A surface that mixes flat aromatic rings with charged groups poses an awkward chemical problem. A binder has to cover the rings with nonpolar side chains of the right shape, while leaving the nearby charges and exposed backbone either in water or paired with polar partners. The site studied here, on a DUF501 domain-containing protein from Jonquetella, was such a surface, with phenylalanines and a histidine on a short helical stretch, flanked by arginines and a loop.

The target sequence, possibly one domain of the protein, was: MRGPFLGGRSVGSACRRIVEGQMASRRFNERALIGVGSYCSWGYPQVIVCRPLVGARPFPTSFWLTCPWLVKQCGCLESAGGVGQLEAFLADRGAQWRDYQRRYAAFRLSLLLPHQEAFLRRFCRPLWISIAKRGVGGLRTTELPSVKCLHLQVGAWLGMGEHPAQSWLSDSIGPIDCPDRACSRFEENVF

The starting design, a 64-residue helical minibinder, was: DEEVLLEDAKEFVKAFKEIIKKMKKHGISKEEIKKFKEEFVKFLKKHGLSDKLIKDVKKILKKL

All structures and effects on binding were computed predictions, not measurements. Each candidate was made by mutating the template, the best binder so far, and was compared with it.

In the starting model, the binder's first helix carried Glu7 to target Arg31, Leu5 and Asp8 to target His115, and Glu11 to the target loop at Gly55 and Ala56. Binder Phe12 lay between that loop and target Phe119, and binder Phe16 touched target Phe123. From the second helix, Phe36, Glu39, Phe40, Phe43 and His47 faced the target stretch from His115 to Phe123.

Under Asp8Leu, Phe12Ile and Phe43Leu, the predicted interface became much weaker. Asp8 had hydrogen bonded to target His115, Phe12 had lain against target Gly55, His115, Gln116 and Phe119, and Phe43 had covered target Ala118, Phe119 and Phe123. The candidate could not be placed reliably, so its new contacts were unknown. It had given up a hydrogen-bonding group and two rings at once, and the loss could not be assigned among them.

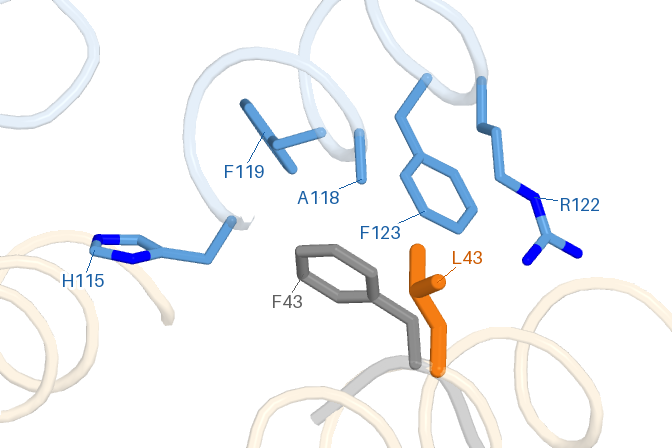
Phe43Leu laid onto the template's pose near target Ala118, Phe119 and Phe123, with the old side chain in gray, the new one in orange and target residues in blue. These views use one predicted model apiece and draw its polar contacts as dashes; some don't hold up in repeat predictions, and the text doesn't count them.

Carrying Asp8His, Phe16Met and Glu39Phe, the binder was predicted to bind far less readily. Again no dependable pose emerged. The mutations removed the carboxylate that had bonded to target His115, a ring that had met target Phe123, and the salt bridge to target Arg122. Losing two acids beside an arginine-rich site may have been costly, though the ring could have mattered as much.

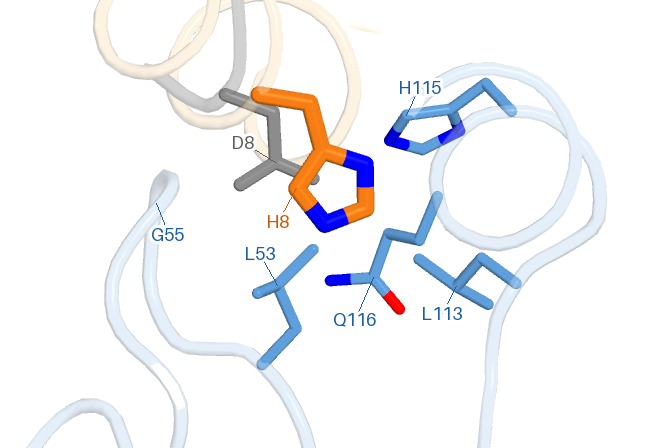
Asp8His laid onto the template's pose, with target Gly55, His115 and Gln116.

With the template as the baseline, Asp8Thr, Phe36Tyr and Phe40Tyr sharply lowered predicted affinity. The model gave no trustworthy arrangement. Threonine can hydrogen bond to a partner such as target His115, but lacks aspartate's charge and reach. Phe36 had rested on target Phe123, and Phe40 on both Phe119 and Phe123, so the tyrosines may also have brought hydroxyls into a nonpolar patch.

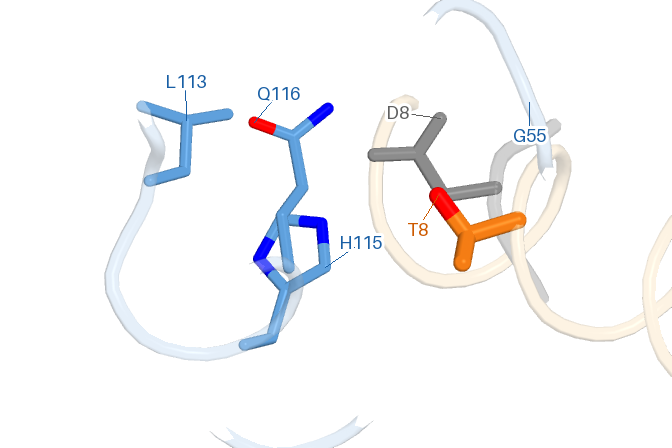
Asp8Thr laid onto the template's pose, with target Gly55, His115 and Gln116.

There was reason to expect that Phe43Leu and His47Ser made binding stronger, and this candidate became the template. Leu43 reached the same target residues as the ring had, Ala118, Phe119 and Phe123, whereas Ser47 only grazed the target His115 that His47 had leaned on. Elsewhere, binder Val4 met target Leu113, Asp8 gained a hydrogen bond to target Gln116, and Phe12 reached target Leu53, while Glu39 left target Phe123. Smaller side chains on the second helix may have let the first settle closer. The result also suggested that Phe43Leu alone had not caused the first candidate's loss.

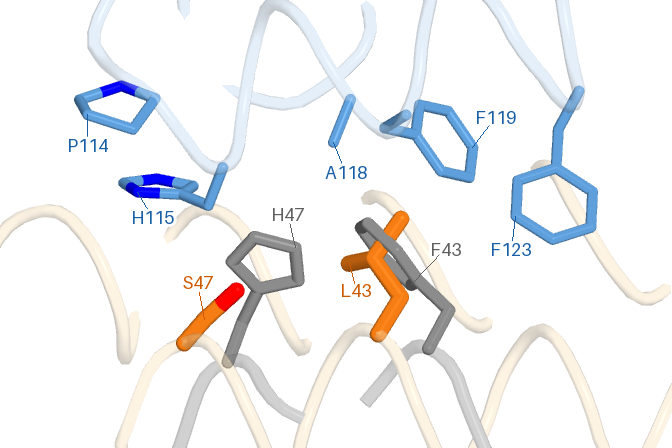
Phe43Leu and His47Ser, with target His115, Ala118, Phe119 and Phe123.

In terms of predicted binding, Phe36Thr and Glu39Asp were an improvement, and both were carried forward. In the template, Phe36 had touched target Arg122 and Phe123; Thr36 touched only the latter. Asp39 kept the salt bridge to Arg122 and now also lay against that residue. A shorter acid beside a smaller neighbor may have fitted the arginine more snugly, but neither mutation was tested alone.

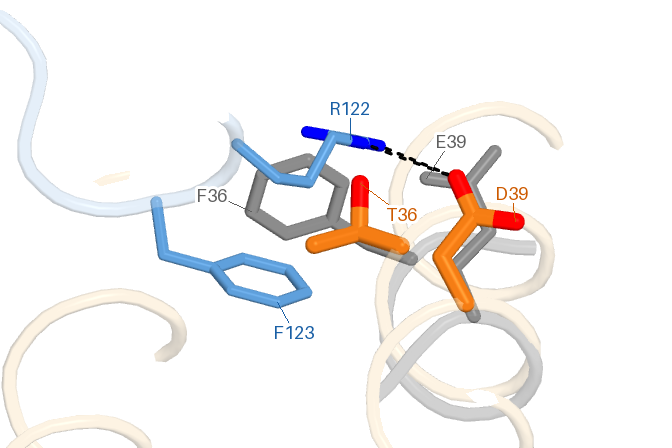
Glu39Asp and Phe36Thr, with target Arg122 and Phe123.

Computationally, the binder carrying Glu7Gln, Glu11Val and Phe12Trp bound very unfavorably compared with the template. Gln7 stayed against target Arg31, and Val11 against target Gly55. Trp12 gained a hydrogen bond to the Gly55 backbone but lost phenylalanine's contact with target Leu53, and binder Ile19 came away from target Phe123. The larger ring may have shifted the helix, or the loss of two acids may have hurt. Either way, a new hydrogen bond had not ensured a better design.

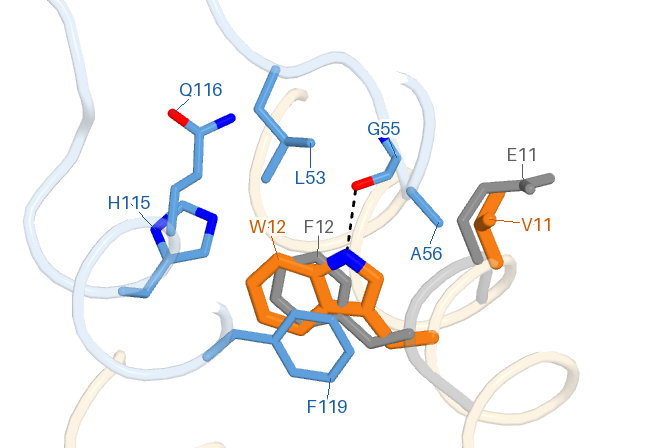
Phe12Trp and Glu11Val, with target Leu53, Gly55, Ala56, His115 and Phe119.

Under Phe16Gln and Leu43Ile, the modelled interface weakened greatly, and the binder's position became uncertain. Both original residues had touched target Phe123, with Leu43 also covering target Ala118 and Phe119. Glutamine offered a polar amide where a ring had been, and isoleucine branches close to the backbone, which suits a helix less well than leucine does. Either could have disturbed the patch.

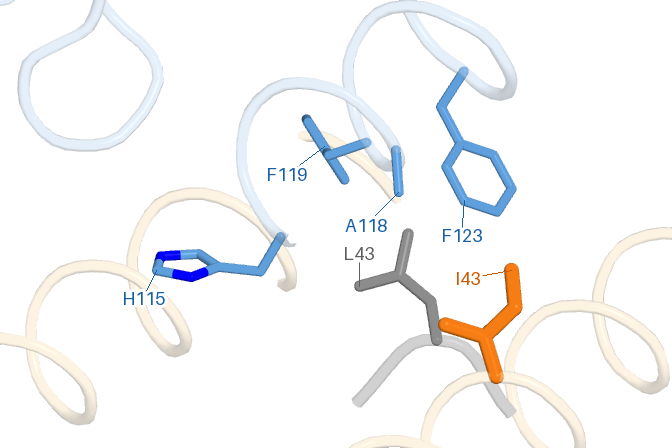
Leu43Ile laid onto the template's pose, with target Ala118, Phe119 and Phe123.

With Val4Ile and Phe12Met, the binder was expected to bind less readily. Ile4 did not hold valine's contact with target Leu113. Met12 kept target His115 and Phe119 but lost Leu53, Gly55 and Gln116, although binder Asp8 now touched Gly55. A flexible chain apparently could not span the space between the target's loop and helix as the broad ring had.

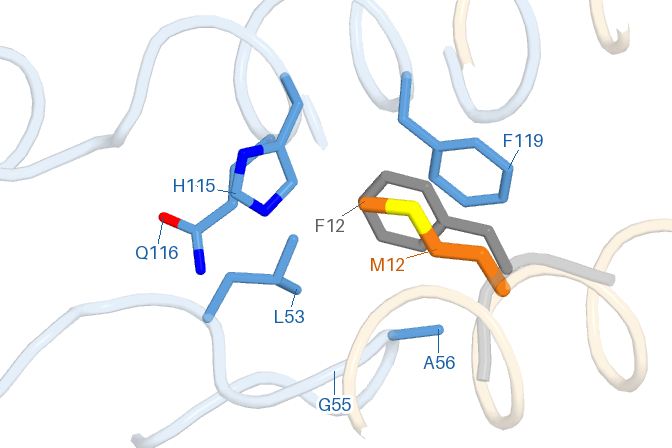
Phe12Met, with target Leu53, Gly55, His115, Gln116 and Phe119.

Relative to the template, Phe40Trp and Leu43Gln lowered predicted affinity steeply. No reliable pose was found. Phe40 and Leu43 had shared target Phe119 and Phe123, so the candidate put extra bulk and a polar amide on the same nonpolar surface. Crowding and the cost of burying the amide were both plausible causes.

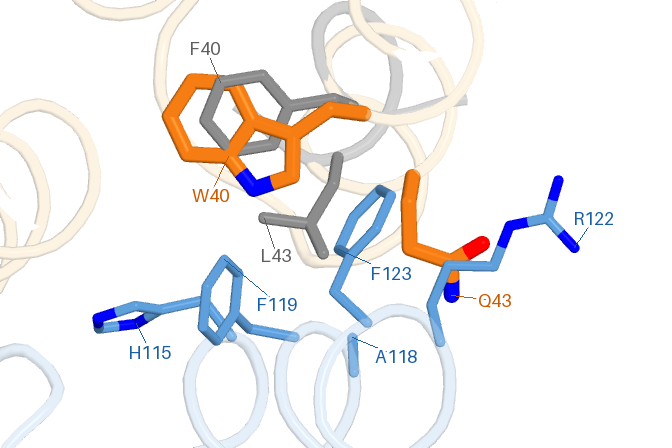
Leu43Gln and Phe40Trp, with target Ala118, Phe119 and Phe123.

Glu7Gln, Ala15Val and Ser50Pro gave reason to expect stronger binding, and all three passed into the template. Ala15 had only brushed target Ala56 and Phe119, whereas Val15 sat firmly against Phe119. Gln7 remained on target Arg31, and position 50, in a binder loop, made no lasting target contact before or after. Binder Glu11 gained a hydrogen bond to the Ala56 backbone, while Phe12 lost target Gln116. Filling a gap beside Phe119 was the simplest explanation, though proline might also have stiffened the loop. The outcome made Glu7Gln a less likely cause of the earlier loss with Glu11Val and Phe12Trp.

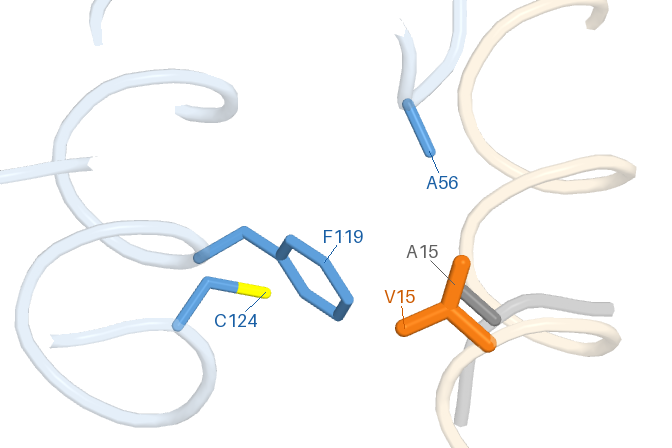
Ala15Val, with target Ala56 and Phe119.

For predicted binding, Phe12Met and Ile54Val were a step backward. Met12 retained target His115 and Phe119 but let go of Leu53 and Gly55 in the target loop. Position 54, on the binder's third helix, had no persistent target contact in either form. New contacts from binder Val15 to target Ala56 and from Asp39 to target Phe123 evidently did not compensate.

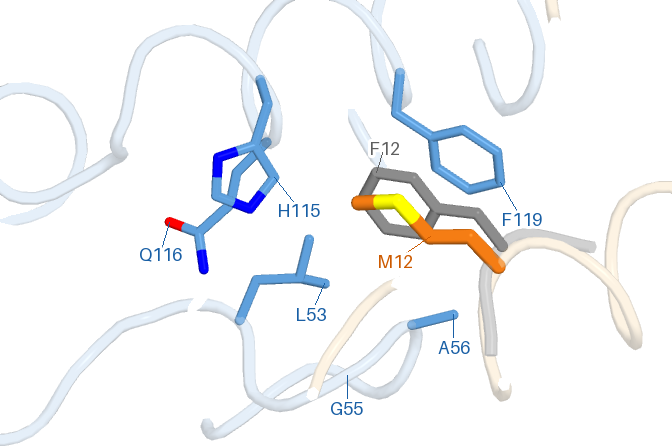
Phe12Met, with target Leu53, Gly55, His115 and Phe119.

In the calculations, the binder carrying Phe12Met and Lys24Ile compared unfavorably with the template. Neither Lys24 nor Ile24 engaged the target steadily, and Met12 again lost target Leu53 and Gly55. Binder Val4 picked up target Arg51 and Val15 picked up target Ala56, but these seemed poor substitutes for the ring's hold on the loop.

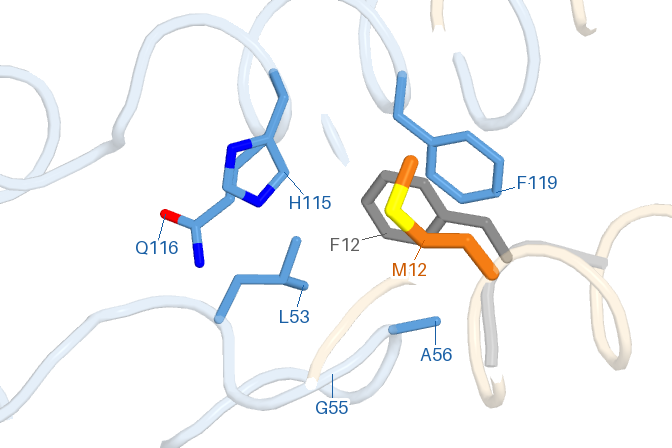
Phe12Met, with target Leu53, Gly55, Ala56 and Phe119.

Under Phe12Met and Lys22Gln, the predicted interface became weaker. Position 22 stayed out of regular contact with the target. Met12 kept only target Phe119, losing His115 as well as Leu53 and Gly55, while binder Val15 again reached target Ala56. Methionine had now fared worse alongside four different mutations, always losing the loop, which pointed strongly to position 12 as the cause.

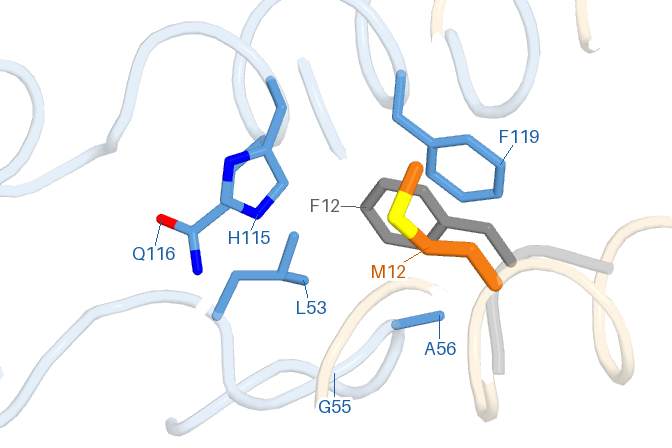
Phe12Met, with target Leu53, Gly55, His115 and Phe119.

Bearing Glu2Leu and Lys21Arg, the binder was predicted to bind about as before, and the template was kept. Neither of these first-helix positions held a contact with the target, before or after mutation, which was consistent with the lack of effect.

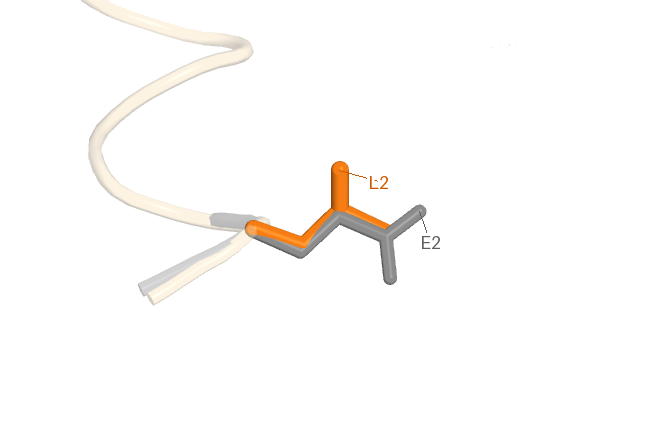
Glu2Leu, with no target residue close enough to be drawn.

Against the template's baseline, Asp1Glu and Phe40Leu greatly lowered computed affinity. Glu1 lost the contact that Asp1, at the binder's tip, had made with target Leu113. Leu40 still touched target Phe119 and Phe123, so the contacts alone did not explain the size of the drop. Leucine may have covered those rings less fully, but its effect was not separated from that of the terminal change.

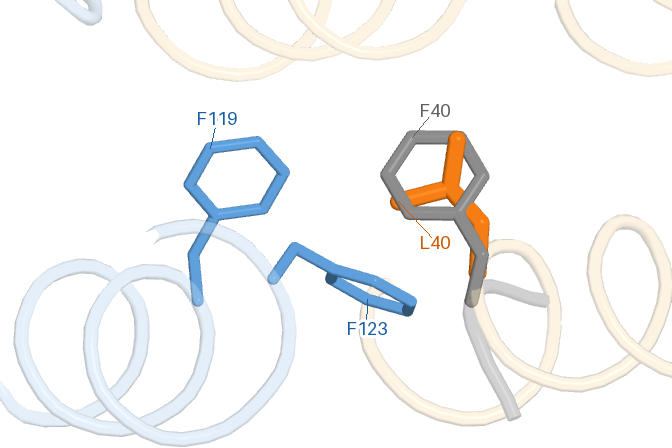
Phe40Leu, with target Phe119 and Phe123.

There was reason to expect that Phe16Val, Glu38Asp and Lys42Asn made binding much weaker. Positions 38 and 42 had no stable target contact in either design. Val16 still reached target Phe123, but binder Thr36 lost its contact with that ring. The smaller side chain may have loosened the cluster around Phe123, and aspartate and asparagine, both poor helix formers, may have unsettled the second helix.

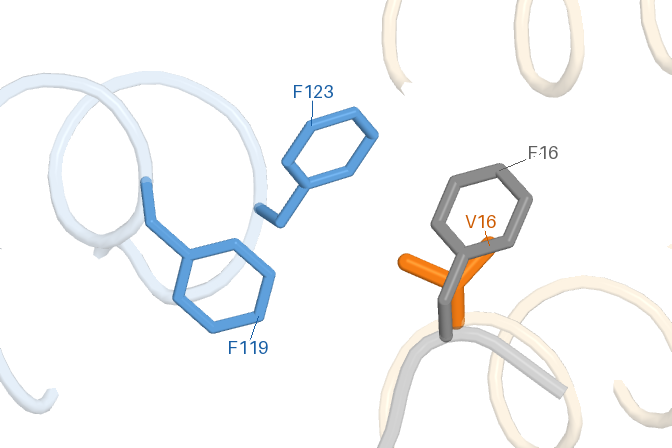
Phe16Val, with target Phe119 and Phe123.

The best design overall carried Glu7Gln, Ala15Val, Phe36Thr, Glu39Asp, Phe43Leu, His47Ser and Ser50Pro. It was predicted to bind far better than the starting design, with a confidently modelled interface.

Its sequence was: DEEVLLQDAKEFVKVFKEIIKKMKKHGISKEEIKKTKEDFVKLLKKSGLPDKLIKDVKKILKKL

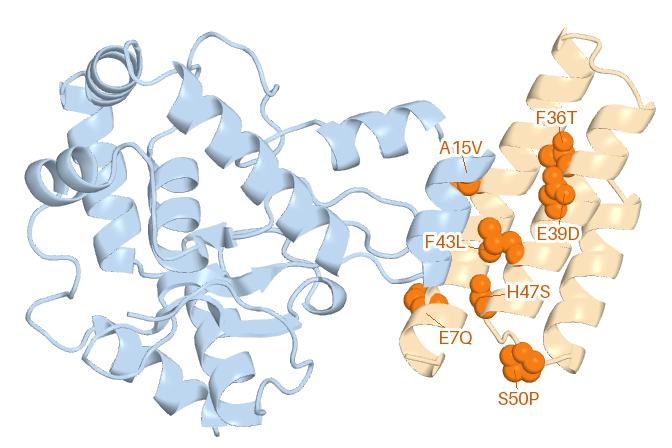
The whole final complex, with the target in pale blue, the binder in pale orange and the side chains that differ from the start as orange spheres.

The predictions favored a closely fitted nonpolar cover for target Phe119 and Phe123, made of binder Phe12, Val15, Phe16, Ile19, Phe40 and Leu43. The evidence was clearest at position 12, where phenylalanine linked the target's Leu53 and Gly55 to its His115 and Phe119. Every candidate that replaced Phe16 or Phe40 also fared far worse, though always with other mutations present. More bulk was not generally preferred: the favored design had leucine at 43, threonine at 36 and serine at 47, with a modest enlargement to valine at 15.

Around that core, the predictions favored acids matched to the target's polar groups. Binder Asp8 ended up paired with target Arg31 and hydrogen bonded to His115, Gln116 and the Gly55 backbone. Glu11 engaged target Arg57 and the Ala56 backbone, and Asp39 paired with target Arg122, while a neutral glutamine sufficed at position 7. The changes to avoid, as far as these combined mutations could show, were removing those three acids, making the rings at 12, 16 and 40 smaller, larger or more polar, and putting a polar or beta-branched side chain at 43.